Biochemist: This site on the regulatory subunit of cAMP-dependent protein kinase mixes greasy side chains with charged ones. How does a two-helix minibinder cover the first without stranding the second?

The target: MYEAFLEEVPLLSSLKPYERSKIADALDTIKYPAEHTIIAEGDPGDAFYLLESGEAAAYKRGIDGPTKHYKRGDYFGELALLDDKPRQASVIAKTDVKVAQLGRDGFKRLLGPVEDIMRRTEYGVPEGQTKLEASEE

The starting binder: SPEEAALEEELEKLKRVYRFLRILLQILEARIERYRGDRDSPKYREYVRLYGGIEVLKEYVEAAIREVEAEIREERAREQ

Predicted complex (target, then binder):
Amino acid sequence: MYEAFLEEVPLLSSLKPYERSKIADALDTIKYPAEHTIIAEGDPGDAFYLLESGEAAAYKRGIDGPTKHYKRGDYFGELALLDDKPRQASVIAKTDVKVAQLGRDGFKRLLGPVEDIMRRTEYGVPEGQTKLEASEE
Amino acid sequence: SPEEAALEEELEKLKRVYRFLRILLQILEARIERYRGDRDSPKYREYVRLYGGIEVLKEYVEAAIREVEAEIREERAREQ
């Protein structure tokens, strides 16, 4: 935890314009038609989804009918991204759906600004000044 | 106006990110609790580090949302 670091953040806490832009674009929005397979059981997973509209359902081989239902506000696919596990069920759109998708590249784009903010506030130096004056520590 | 529409699009994107960050924190909290008995594991350490970083980012995104909302109000005032 960066507690001491966090306590000093408010004075220098504004996101820079490029950080705000990178964060705003970290998620992809995707539309799928009804009956599209969003996640196939057994595949390697590299994305996490938030269902923004429509409905979807999970299915497992060997089980008749859906094992779970998803509606707006629900999420799925997090195990593959966080735990590096193969997909444990298929997720199929039951209606036309709109999802927000966070892939590994998007995850990295979210964490990059965090690193920059911590580095900036630790040294109290505005971004963009440090590289030409190495002796200014 | 085109300026207002661009700001509203940015606001929508930032709010979507904020929702994702909240969900990630809930998931990471559950993972941290699962591994509480093995605090030296690389996975536990990774989850704790991610939780801290995402918690900070969530605060910054919330502030950015407020800034964009204020910019929208200013743009609307200029267009009257």

Structural biologist: We can compare binder edits one variant at a time. All structures and binding effects here are calculated and await experimental testing.

Biochemist: What about phenylalanine 20 to methionine, with arginine 31 to lysine?

Structural biologist: The pair is predicted to bind better and becomes the current lead. Met20 keeps target Leu27, Phe48, Ala100 and Leu102 but loses Tyr49 and Leu50, while Lys31 preserves the salt bridge to target Asp83. A flexible chain may suit that hydrophobic patch, though neither edit is isolated.

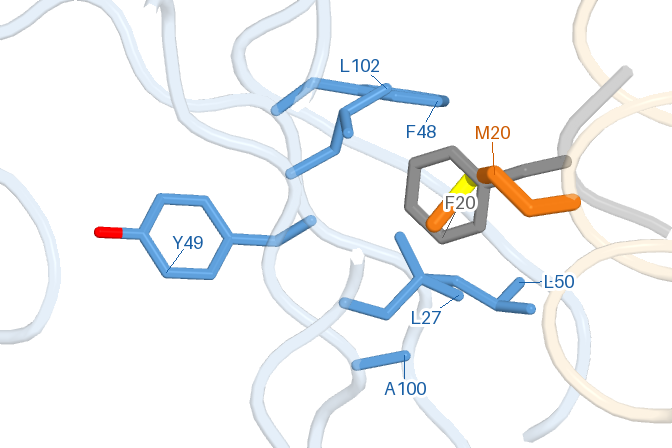
Phenylalanine 20 to methionine near target Phe48 and Leu102, with the old side chain gray, the new orange and target residues blue. Throughout, dashed lines are the polar contacts of just the one model drawn; the description keeps to bonds found in a majority of the models.

Biochemist: Glycine 52 to serine?

Structural biologist: Predicted affinity is essentially unchanged, so the current lead stays. Glycine has no stable contact, and serine only grazes target Leu132.

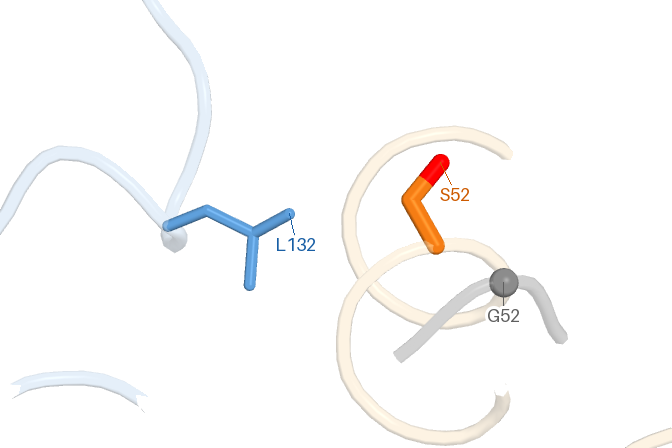
Glycine 52 to serine, with target Leu132.

Biochemist: Leucine 14 to methionine?

Structural biologist: It is predicted to bind worse. Leucine rests against target Arg20 and Ala24, whereas methionine keeps only Ala24. The longer chain may fit awkwardly against this target helix.

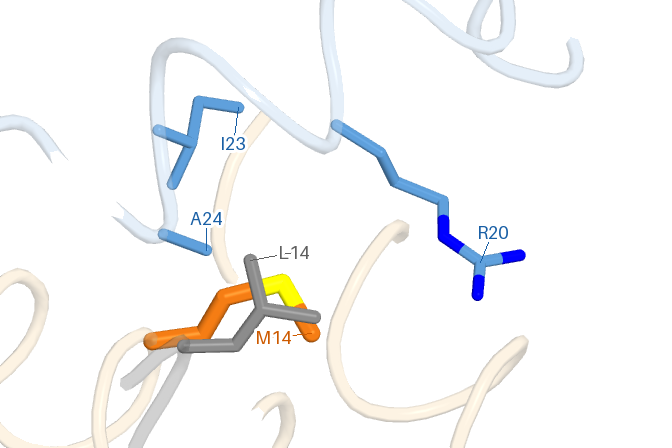
Leucine 14 to methionine, with target Arg20, Ile23 and Ala24.

Biochemist: Valine 17 to isoleucine?

Structural biologist: Predicted affinity increases, and we keep it. Ile17 retains target Ile23 and Leu27 and adds Ala24 as the binder shifts. The extra carbon probably fills nonpolar space.

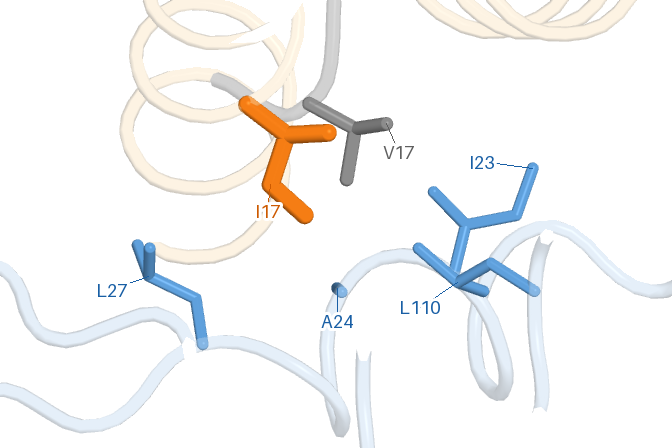
Valine 17 to isoleucine, with target Ile23, Ala24 and Leu27.

Biochemist: Lysine 13 to valine, arginine 16 to valine and leucine 24 to proline?

Structural biologist: The calculation strongly disfavors them. Val13 keeps lysine's contacts, but Val16 loses the salt bridge to target Glu52, and Pro24 loses target Phe48 and Phe107. Proline may also distort the first helix, though the blame cannot be divided.

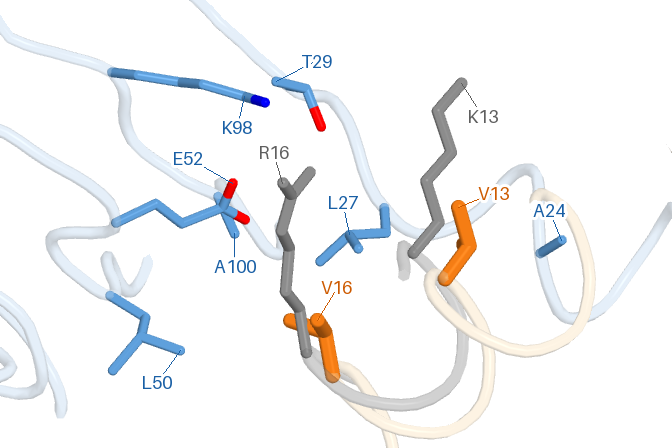
Arginine 16 to valine and lysine 13 to valine, with target Ala24, Leu27 and Glu52.

Biochemist: Arginine 49 to glutamate?

Structural biologist: Predicted affinity decreases sharply. Arginine brushes target Glu115, while glutamate holds no contact, and binder Lys43 loses its salt bridge to target Asp83. Repulsion from Glu115 is a plausible cause.

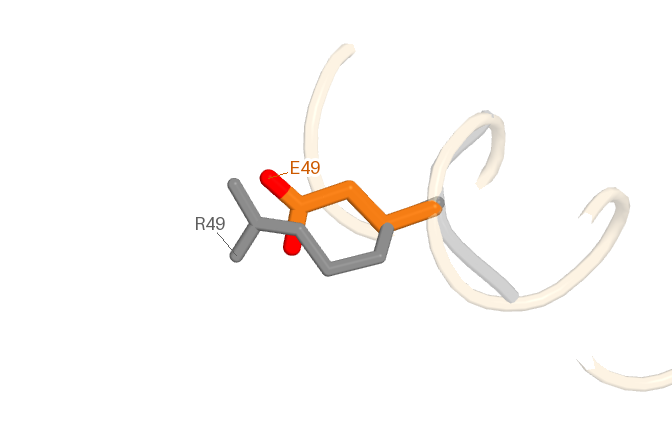
Arginine 49 to glutamate, with the old binder overlaid on the new pose and no target residue close enough to draw.

Biochemist: Glycine 53 to methionine?

Structural biologist: This is predicted to improve binding and joins the current lead. Glycine scarcely reaches the target, but methionine lies against its Val114, Glu115 and Met118, apparently filling a largely hydrophobic gap.

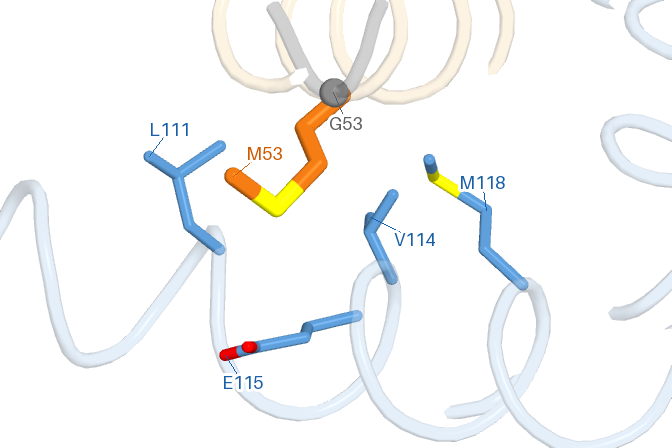
Glycine 53 to methionine, with target Leu111, Val114, Glu115 and Met118.

Biochemist: Tyrosine 51 to lysine, tyrosine 60 to isoleucine and glutamate 67 to leucine?

Structural biologist: Predicted affinity is much lower. The binder shifts, position 60 trades target Leu15, Val114 and Ile117 for Leu11, and Leu67 forfeits the salt bridge to target Arg20. Position 51 has no lasting contact either way.

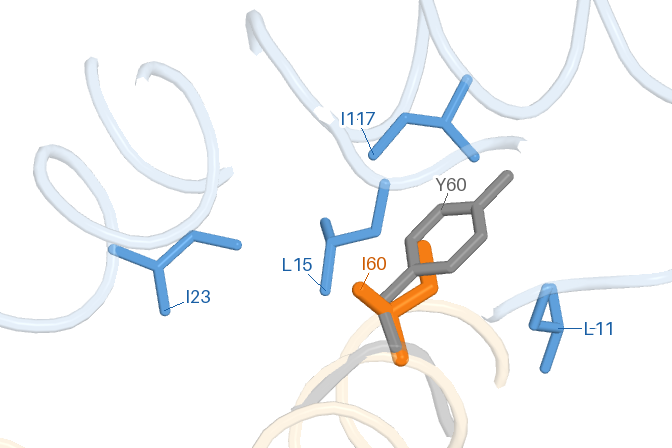
Tyrosine 60 to isoleucine near target Leu11, Leu15 and Ile117, with the old binder overlaid on the new pose.

Biochemist: And tyrosine 60 to isoleucine alone?

Structural biologist: It too is predicted to bind far worse. Isoleucine keeps only target Leu15, suggesting that the ring is needed to span across to Val114 and Ile117.

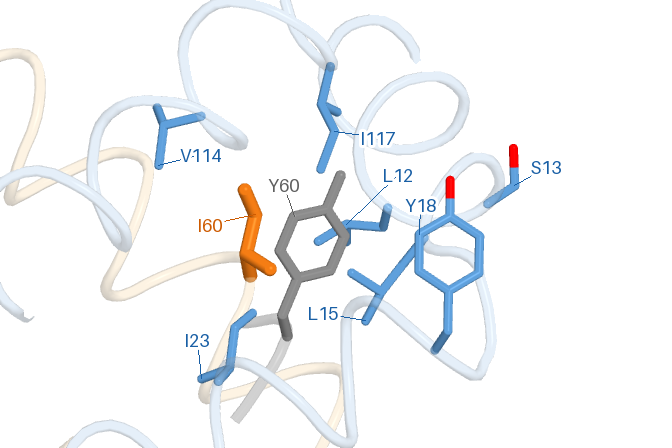
Tyrosine 60 to isoleucine, with target Leu15, Val114 and Ile117.

Biochemist: Tyrosine 51 to histidine, alongside tyrosine 60 to isoleucine?

Structural biologist: The pair is heavily disfavored by the calculation. His51 stays off the target, as tyrosine does, and Ile60 again holds only target Leu15.

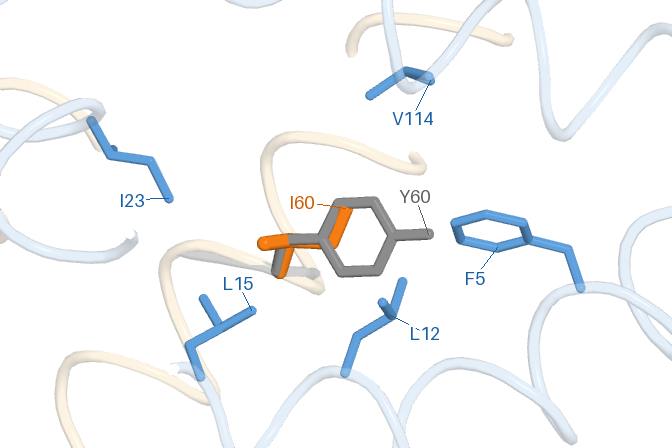
Tyrosine 60 to isoleucine near target Leu15 and Val114, with the old binder overlaid on the new pose.

Biochemist: Glutamate 46 to valine?

Structural biologist: Predicted affinity decreases greatly. Only a glancing contact with target Leu82 disappears locally, which hardly explains it. Farther away, binder Leu57 loses target Leu111, and binder Tyr60 loses target Val114.

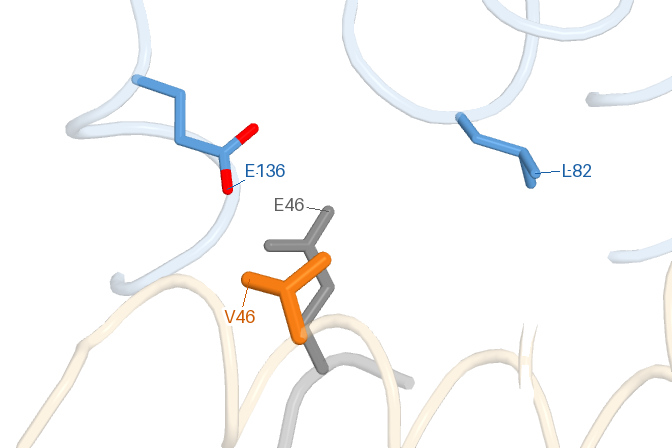
Glutamate 46 to valine, with target Leu82 and Glu136.

Biochemist: Tyrosine 60 to threonine?

Structural biologist: It is predicted to impair binding severely. Threonine retains target Leu15 but loses Val114 and Ile117, so a small hydroxyl-bearing chain seems no substitute for the ring.

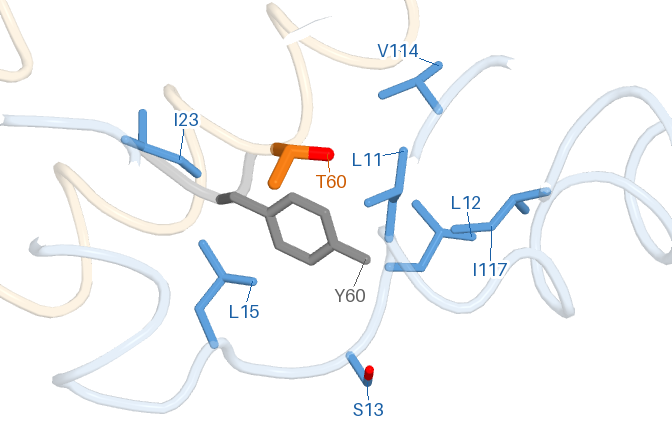
Tyrosine 60 to threonine, with target Leu15, Val114 and Ile117.

Biochemist: Methionine 20 to tyrosine, with alanine 64 to aspartate?

Structural biologist: Predicted affinity is far lower, and no reliable binding arrangement emerges. Tyrosine might bury a hydroxyl in methionine's patch around target Phe48, or aspartate might crowd target Arg20, where alanine fits. Both are conjectures.

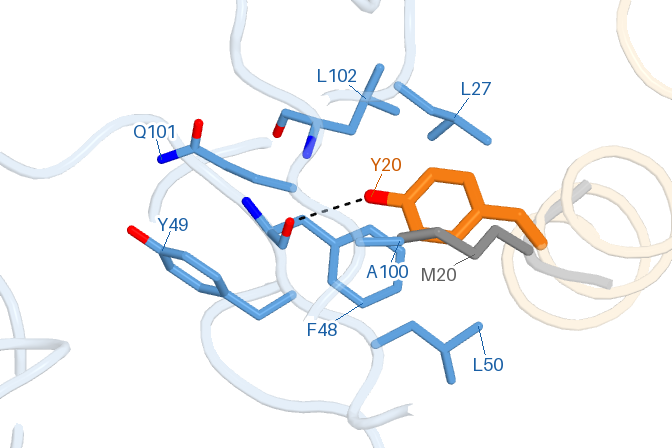
Methionine 20 to tyrosine, with target Phe48, Leu50 and Leu102.

Biochemist: Glutamate 10 to glutamine, with tyrosine 51 to lysine?

Structural biologist: These are predicted to bind worse. The salt bridge from position 10 to target Arg20 becomes a hydrogen bond, while position 51 remains out of contact. Lost charge pairing is a likely but unisolated cause.

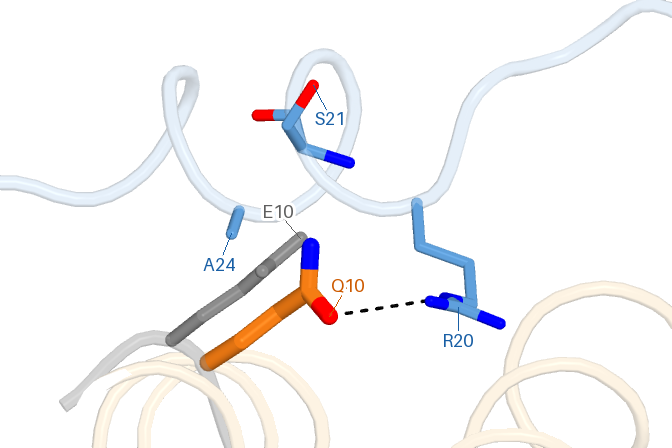
Glutamate 10 to glutamine, with target Arg20, Ser21 and Ala24.

Biochemist: Tyrosine 60 to leucine?

Structural biologist: The calculation strongly disfavors it. Leucine holds target Leu15 and Ile117 but loses Val114, and the binder moves. Hydrophobicity without tyrosine's size and shape appears insufficient.

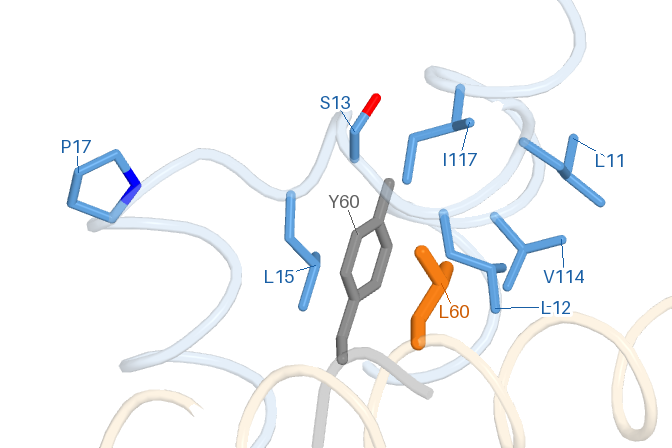
Tyrosine 60 to leucine, with target Leu15, Val114 and Ile117.

Biochemist: Glutamate 10 to alanine, leucine 28 to lysine and tyrosine 44 to glutamate?

Structural biologist: Predicted affinity decreases steeply. Ala10 cannot pair with target Arg20, and Lys28 gives up leucine's contact with target Leu82. Neither residue at 44 engages the target. Any of these edits could contribute.

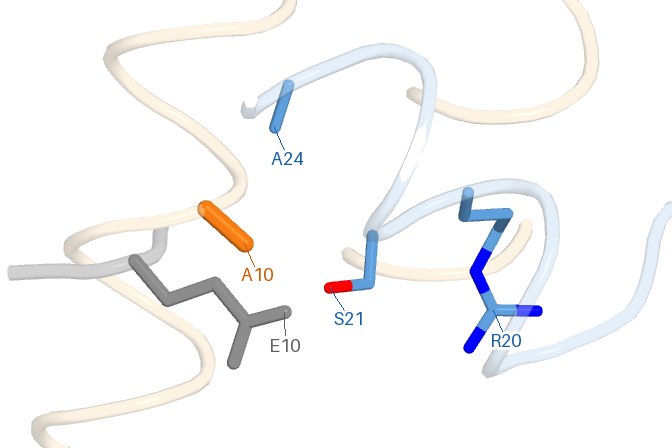
Glutamate 10 to alanine, with target Arg20, Ser21 and Ala24.

Biochemist: Arginine 16 to leucine, glutamate 46 to arginine and glycine 52 to serine?

Structural biologist: Predicted affinity is higher, and all three enter the current lead. Leu16 loses the salt bridge to target Glu52 but still touches it and Leu27, and adds Ala100. Arg46 pairs with target Asp83, displacing binder Lys31 and Lys43 as partners. Ser52, like glycine, skims target Met118. Better packing or charge pairing could be responsible.

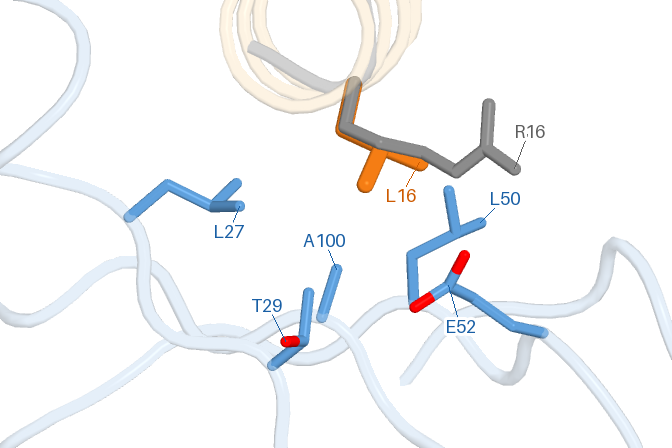
Arginine 16 to leucine, with target Leu27, Glu52 and Ala100.

Biochemist: Leucine 21 to glutamate, leucine 24 to arginine and tyrosine 51 to alanine?

Structural biologist: They are predicted to bind far worse, with no dependable placement on the target. In the current lead, Leu24 contacts target Phe48, Leu82 and Phe107, Leu21 grazes Phe107, and Tyr51 makes no contact. Burying charges on that oily surface is probably costly.

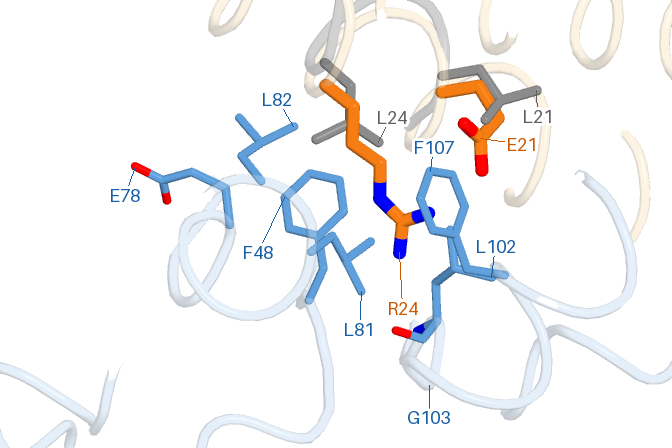
Leucine 24 to arginine and leucine 21 to glutamate, overlaid on the earlier design's pose near target Phe48, Leu82 and Phe107.

Biochemist: Leucine 14 to alanine?

Structural biologist: Predicted affinity is about the same, so leucine stays. Its packing against target Ile23 and Ala24 dwindles to a light touch on Ile23, which binder Val61 now also contacts. This position seems to tolerate trimming better than lengthening.

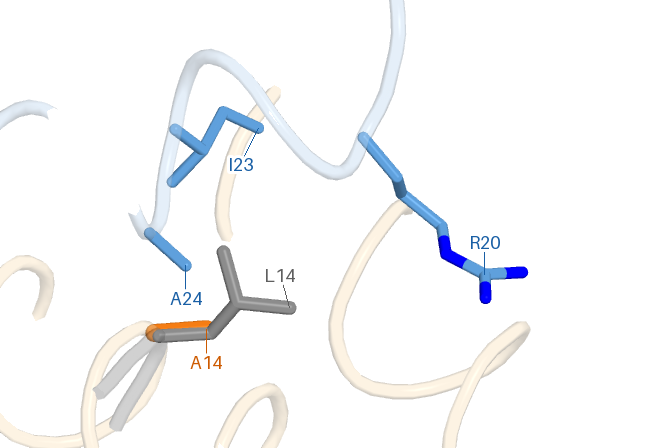
Leucine 14 to alanine, with target Arg20, Ile23 and Ala24.

Biochemist: Which design comes out best overall?

Structural biologist: The one carrying Leu16, Ile17, Met20, Lys31, Arg46, Ser52 and Met53. It is predicted to bind far better than the start, with a confidently modelled interface.

Its sequence: SPEEAALEEELEKLKLIYRMLRILLQILEAKIERYRGDRDSPKYRRYVRLYSMIEVLKEYVEAAIREVEAEIREERAREQ

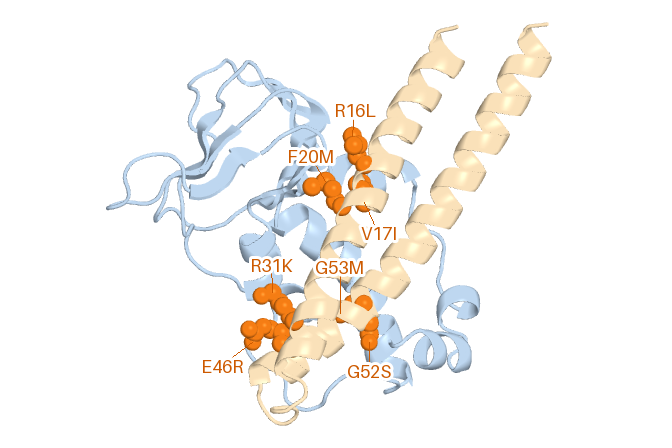
The final complex, with the target pale blue, the binder pale orange and side chains differing from the start as orange spheres.

Biochemist: So what does this target want from a binder?

Structural biologist: The predictions favor a well-filled hydrophobic center. Binder Ile17 covers target Ile23, Ala24 and Leu27, binder Met20 and Leu24 meet target Phe48, and binder Met53 reaches target Val114 and Met118. They also favor tyrosine at 60 over every smaller replacement tried, although it shows no steady contact in the final model.

Around that center they favor complementary charges: binder Glu10, Glu67 and Glu71 at target Arg20, binder Arg46 at target Asp83, and binder Arg49 at target Glu115. They argue against methionine at 14, valine at 46 and glutamate at 49 and, on the weaker evidence of combined edits, against removing the charge at 10 or putting proline or charges into the hydrophobic face.